Target, a TNase-like domain-containing protein from Caudoviricetes sp.: MKLLLALLIFLPINSYSEEQIKILRIIDADTILVSAPFMPAPLKKQMPMRLSNVDTPNINRWANCGNEAILGEEAKKYVESLIKKSKKQQVKIVGYDKYGRWLGQIYLDGKSISDSLIEKKFARPYYGGKKQSWCNK

Starting binder, a nanobody (VHH): QVQLQESGGGLVQAGGSLRLSCVASGRVGRILFSVWFRQAPGKERKFVAAIQGRGTKYAESVKGRFTISRDNAKNTVHLQMNSLKPEDTAVYYCHSLFAGMTRSYWGKGTQVTVSS

Computed backbone of the complex, before any changes:
């Protein structure tokens, strides 16, 4: 019993599992810190990734009003809950933005988190151009 | 299924040049990054050169002699190796991530042998 539990605690990380892009932390609902463990030095293994084709409310000092900050924090918590409930997480990198950050898509048990965010009114479809305010009068 | 295959290796005298290519088979998006590694007998696999976005990086031992480039239309990465030295002798591997993929892929390797 104790040996089997200790073995589970110390099981080696599978090298093929480390070749996949992993979610590390949610920065806000459309910006996720990801790991690409296959990146060799001197390339960085961790970088922020922006969800492609959605806009979510900003949080903290990046929000333009109090309502945006509240909605942004709620959207972030929703993404965190979806990830916690999921069994299978896939991160697909689709390109770079104009600032050189990764653009990507996240699927949780086959469902896009971008679709889930839009369904919950935590995100709007976004394909470039001027963003619609989250601060209605 | 994505497979990478290196080519362009062989035997060359010191001071010579080789151009390696790494070609993806199967339906893939554009190359987001590619890395060349090399492994000499009995040694660890070591970084040689990388191309990511619009940037490149090189191991200090190859700067000024090697140039990495990519052709997204052909899903091909190249490594131009000039002023080759016996210490460049190794199996060379490419390692690439393509748009729309959740992982990167390794090639099978190509032997480069530099004689004195």

The site comprises target strand residues 90–96, the loop from F38 to L43 and a segment around E19 and I21. All three binder CDRs contact it, as do framework residues F37 and F47. Numbering is sequential along each chain, not by an antibody scheme. All structures and effects described are computational predictions and may not reflect real binding. Each round modifies the best design so far, the incumbent.

## Round 1: M101Q+T102V

If the binder takes on M101Q+T102V, its engagement with the target will likely be preserved. In CDR3, Q101 only grazes target residues 91–93, much as methionine does. V102 loses the backbone hydrogen bond to target I21 but packs against Q20 and Q90 as well as K92, which may compensate. The starting design remains the incumbent.

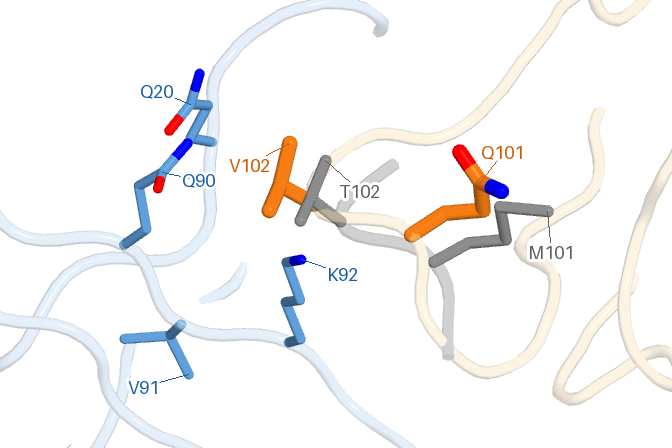
M101Q+T102V near target Q20, Q90, V91 and K92, with old side chains gray, new ones orange and target residues blue. The close-ups each come from a single predicted structure, whose polar contacts are dashed; the description keeps to bonds found in a majority of the models.

## Round 2: L32F+K57Y

The predicted outcome of L32F+K57Y is a more stable complex. In CDR1, F32 keeps leucine's contacts with target I93 and Y96 and adds G95 and W102, suggesting that the ring fills this hydrophobic patch better. In CDR2, Y57 replaces a charged side chain against target L43. Binder S104 gains a backbone hydrogen bond to target E19, while T102 loses its bond to I21. Neither substitution can be credited alone, and both are carried forward.

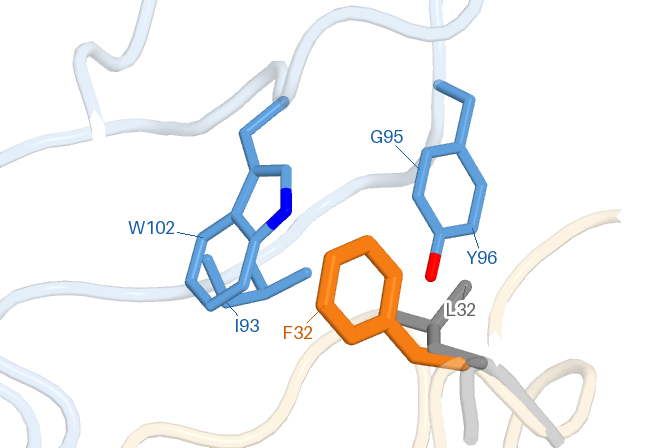
L32F with target I93, G95, Y96 and W102.

## Round 3: F32R+L97M

The F32R+L97M variant is predicted to bind far less strongly than the incumbent. No reliable complex emerges. Arginine puts a charge where F32 meets target I93, Y96 and W102, a plausible cause, although the change to CDR3 residue L97, beside target I93, may contribute. Both are discarded.

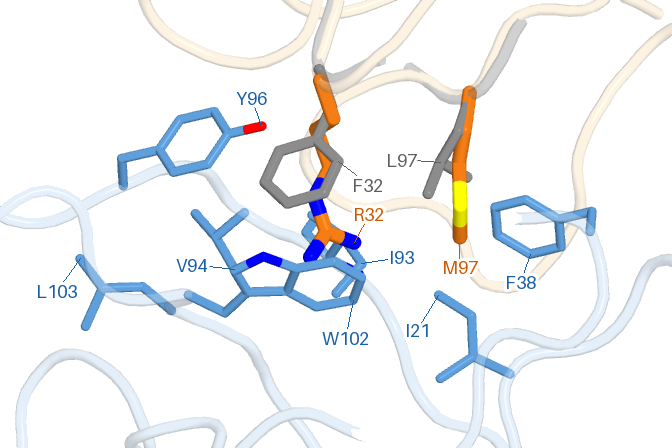
F32R+L97M laid onto the incumbent's pose, near target I21, F38, I93, Y96 and W102.

## Round 4: G100K

In the model, G100K looks like a much worse binder than the incumbent. Binder G100, in CDR3, hydrogen-bonds backbone to backbone with target I93, whereas the lysine variant has no dependable placement. This close approach may need glycine's small size or flexibility, and nearby target K92 could repel the charge. Glycine stays.

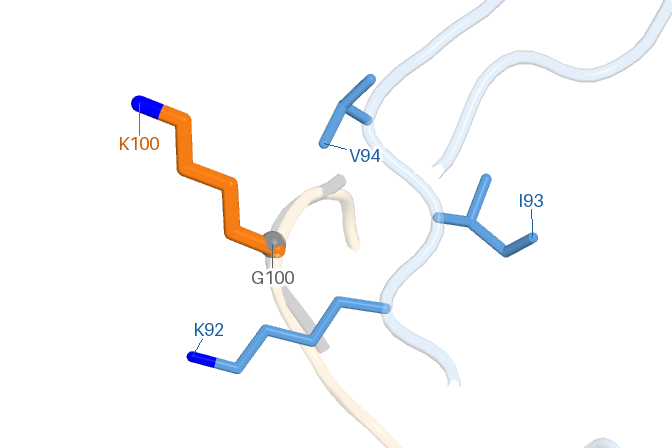
G100K beside target K92, I93 and V94.

## Round 5: S104A

S104A on the binder raises predicted binding over the incumbent. This CDR3 position keeps its backbone hydrogen bond to target E19 and its packing on F38, where a methyl group probably suits the aromatic ring better than a hydroxyl does. Binder H95 gains a hydrogen bond to target E19, T102 regains its bond to I21, and A50 reaches L43, while Q52 leaves Y96. The substitution is adopted.

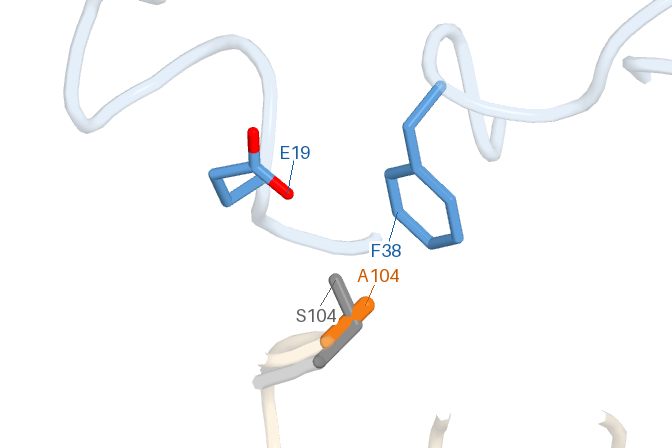
S104A with target E19 and F38.

## Round 6: F33K+M101V

With F33K+M101V, engagement with the target will likely be severely impaired. The model cannot place this variant with confidence. Lysine brings a charge to the CDR1 position that lies against nonpolar target F38 and M39. Branched valine might also disturb the backbone hydrogen bond that binder M101 now makes to target I93. The two effects cannot be separated, and the incumbent stands.

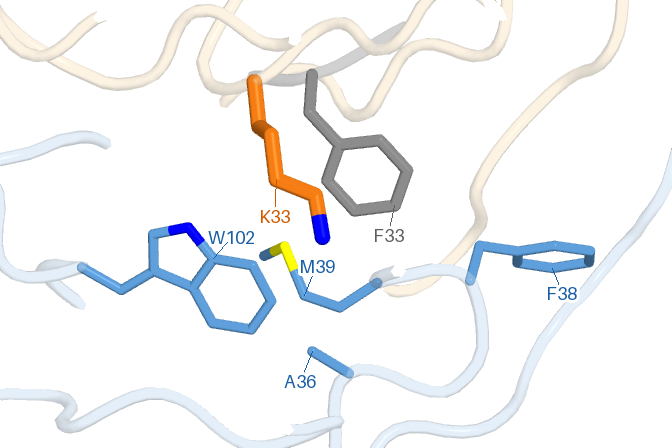
F33K near target A36, F38, M39 and W102.

## Round 7: G53F+L97F

The computed effect of G53F+L97F is to destabilize the complex. In CDR2, F53 keeps the backbone hydrogen bond to target Y96 and adds packing on target Y96 and G100. F97 adds target F38 to leucine's contacts with I21 and I93. However, binder M101 loses its bond to target I93 and T102 leaves V91, so the added bulk may displace CDR3. Neither substitution is kept.

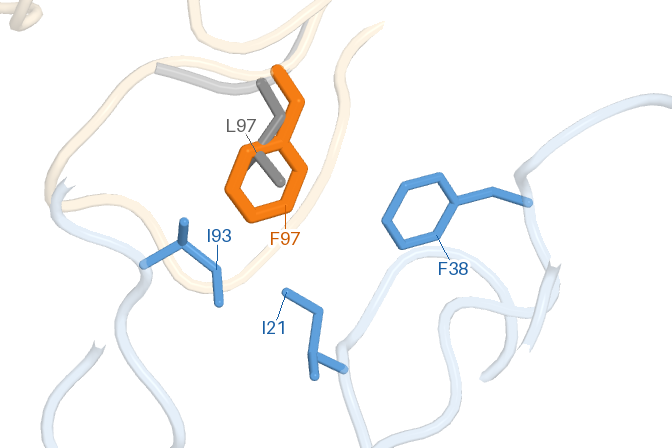
L97F with target I21, F38 and I93.

## Round 8: T102H+R103T

It seems from the prediction that T102H+R103T binds much less strongly than the incumbent. H102 keeps the backbone bond to target I21 but trades V91 and K92 for Q20. Where R103 lies along target Y16, E19 and Q20, the shorter threonine touches E18 and Q20 and bonds to the E19 backbone. Binder H95 and A104 both lose their hydrogen bonds to target E19, and L97 leaves I21, suggesting a broad loosening of CDR3. The pair is dropped.

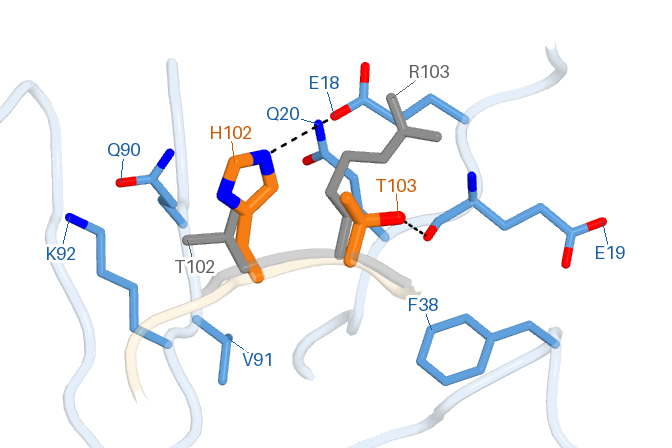
T102H+R103T near target E18, E19, Q20, V91 and K92.

## Round 9: L97Y

As modelled, L97Y looks like neither a better nor a worse binder than the incumbent. Tyrosine retains target I21 and I93, reaches F38 and hydrogen-bonds to the I93 backbone, while binder T102 gains target Q90. Binder F32 and G53 lose their backbone bonds to target Y96, as does M101 to I93. Gains and losses apparently cancel, and leucine stays.

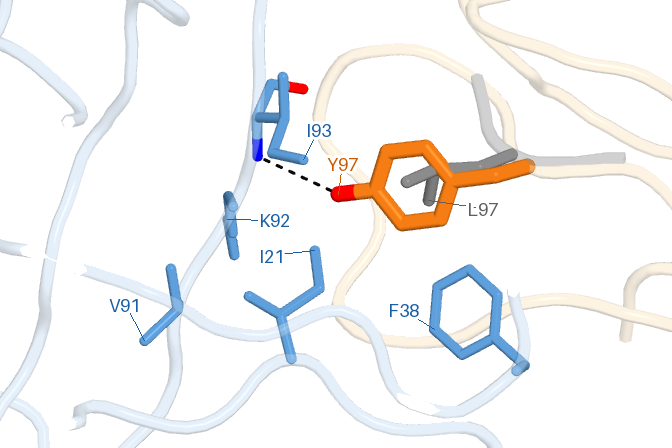
L97Y with target I21, F38, V91, K92 and I93.

## Round 10: L97H

L97H on the binder sends expected binding sharply down. Histidine contacts target F38 and I93 but no longer I21. Three hydrogen bonds disappear, from binder H95, M101 and T102 to target E19, I93 and I21, respectively. A smaller, more polar ring than tyrosine's probably suits this hydrophobic spot poorly and offers no replacement bond. The incumbent is unchanged.

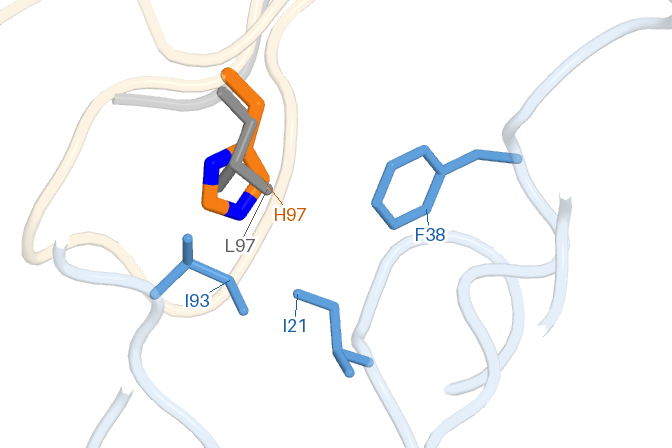
L97H with target I21, F38 and I93.

## Round 11: Y57L

If the binder takes on Y57L, its engagement is predicted to be greatly impaired. Leucine touches target P42 and L43, just as tyrosine now does. Binder A50 loses target L43, Q52 regains Y96, and L97 shifts from I21 to F38. These changes hardly explain so large a drop, though a flat ring may cover the proline better. Tyrosine is retained.

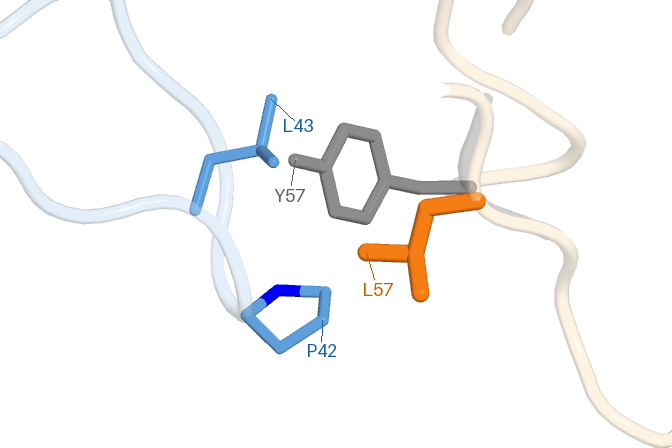
Y57L against target P42 and L43.

## Round 12: F33V

F33V is expected to stabilize the complex with the target. Valine keeps the contact with target M39 and gives up F38, which binder L97 now reaches. A smaller nonpolar side chain may relieve crowding and let CDR3 settle against that ring. The variant becomes the incumbent.

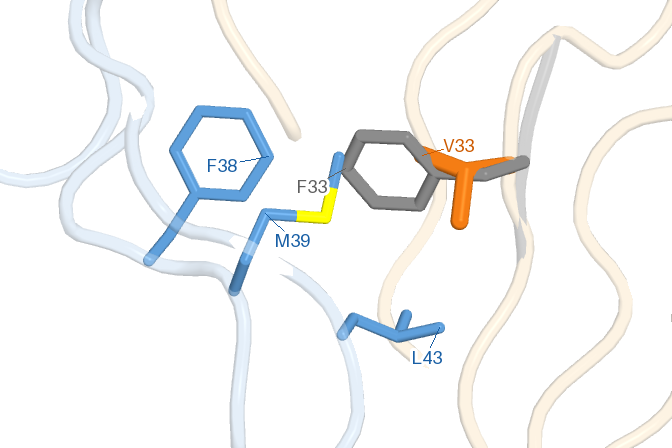
F33V near target F38, M39 and L43.

## Round 13: H95E+R103Y

The H95E+R103Y variant appears, by prediction, to bind far less strongly than the incumbent. In CDR3, H95 hydrogen-bonds to target E19 and packs on F38, whereas glutamate merely brushes S17 and F38. Y103 retains only Q20 of arginine's contacts. Adding a negative charge and removing a positive one near target E19 is probably unfavorable. Binder W106 gains target Y16, but L97 and M101 lose their contacts with I93, and T102 with V91. Both substitutions are rejected.

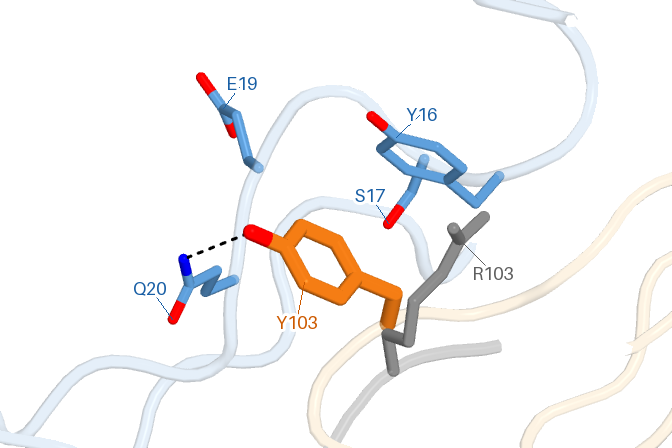
R103Y near target Y16, S17, E19 and Q20.

## Round 14: L97N

L97N looks like a far worse binder than the incumbent in the prediction. Leucine bridges target I21, F38 and I93, but asparagine reaches only F38. Binder M101 loses its bond to target I93, F32 leaves G95, and T102 leaves V91. As with histidine, a small polar side chain seems unable to hold this cluster together. Leucine remains.

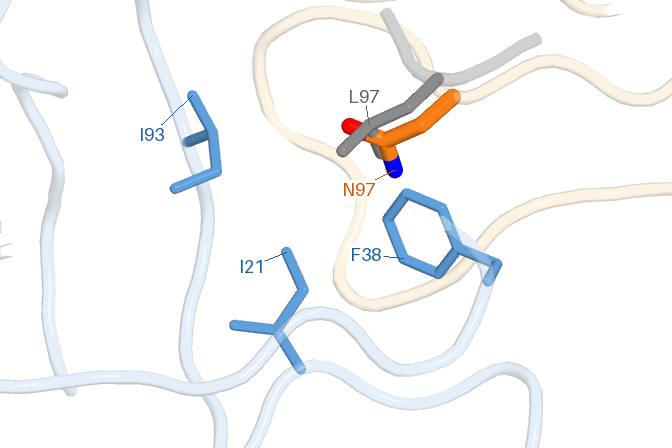
L97N with target I21, F38 and I93.

## Round 15: F32S+Q52I

With F32S+Q52I on the binder, computed binding falls steeply. No credible pose is found. Serine is too small to replace the F32 ring against target I93, G95, Y96 and W102. That is a likely cause, though replacing CDR2 residue Q52, now against target L43, may also matter. The pair is not kept.

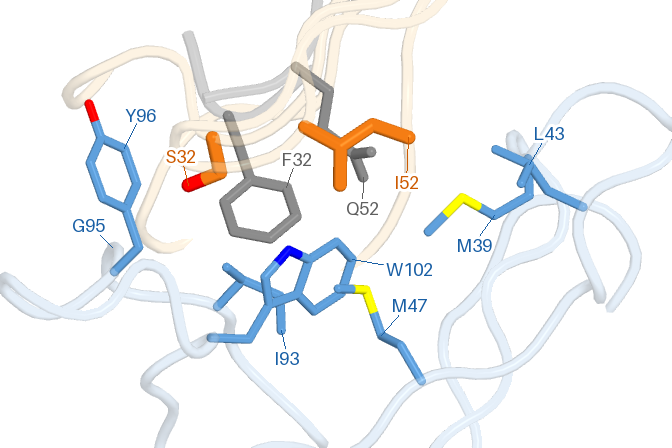
F32S+Q52I near target L43, I93, G95, Y96 and W102.

## Round 16: G100T

With G100T, the binder's engagement will likely be impaired. The backbone hydrogen bond to target I93 survives, so the contacts do not explain the decline. Together with the larger loss for lysine, the result suggests that a side chain here crowds the interface or strains the loop. Glycine is kept.

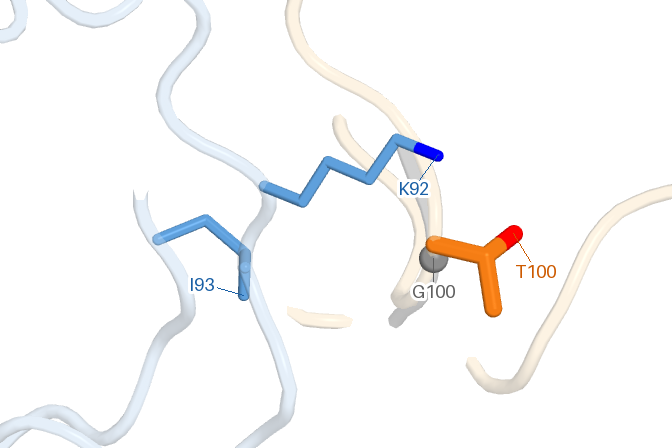
G100T beside target K92 and I93.

## Round 17: Y57I+L97F

The predicted outcome of Y57I+L97F is a much less stable complex. I57 still touches target P42 and L43, and F97 still touches I21, F38 and I93. As in round 7, which also includes L97F, binder M101 loses its bond to target I93 and T102 leaves V91. The Y57L result suggests that losing tyrosine contributes as well. The incumbent stands.

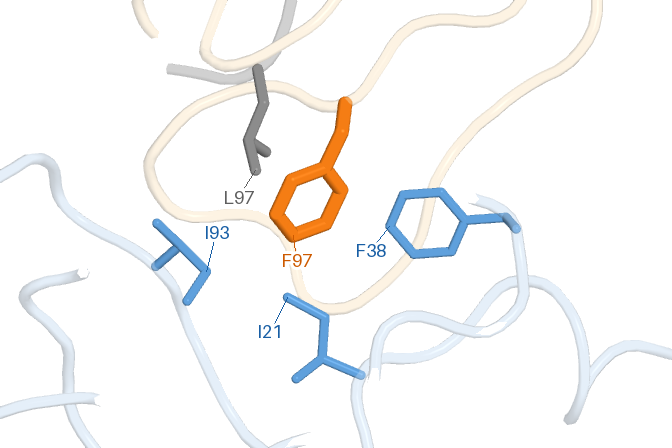
L97F with target I21, F38 and I93.

## Final design and target preferences

The best design, from round 12, carries L32F+F33V+K57Y+S104A. It has a confidently modelled interface and is predicted to bind much more strongly than the start.

Final sequence: QVQLQESGGGLVQAGGSLRLSCVASGRVGRIFVSVWFRQAPGKERKFVAAIQGRGTYYAESVKGRFTISRDNAKNTVHLQMNSLKPEDTAVYYCHSLFAGMTRAYWGKGTQVTVSS

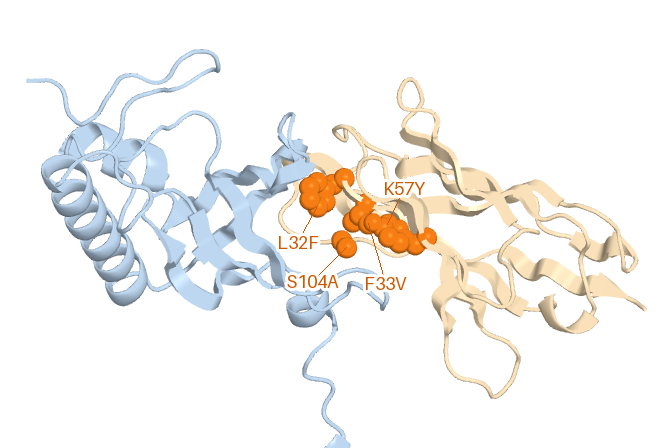
The final complex, with the target pale blue, the binder pale orange and side chains that differ from the start as orange spheres.

The predictions favor aromatic side chains at two binder positions: F32 against target I93, G95, Y96 and W102, and Y57 against P42 and L43. Variants with arginine or serine at 32, or leucine or isoleucine at 57, all fare much worse, although only Y57L is tested alone. Binder V35, F37 and F47, never varied, cover target P40 and P42.

Around target F38 and M39, the predictions favor compact nonpolar residues, with valine at binder position 33 and alanine at 104. Position 97 needs enough hydrophobic surface to bridge target I21, F38 and I93. Leucine serves and tyrosine is tolerated, while histidine and asparagine are best avoided.

In CDR3, the favored design makes backbone hydrogen bonds from G100 and M101 to target I93, from T102 to I21 and from A104 to E19. The predictions support keeping glycine at 100 and, on evidence from paired substitutions only, H95 and R103 beside the acidic target E19. They disfavor charges against the hydrophobic patches and extra bulk that gains packing at the expense of these backbone bonds.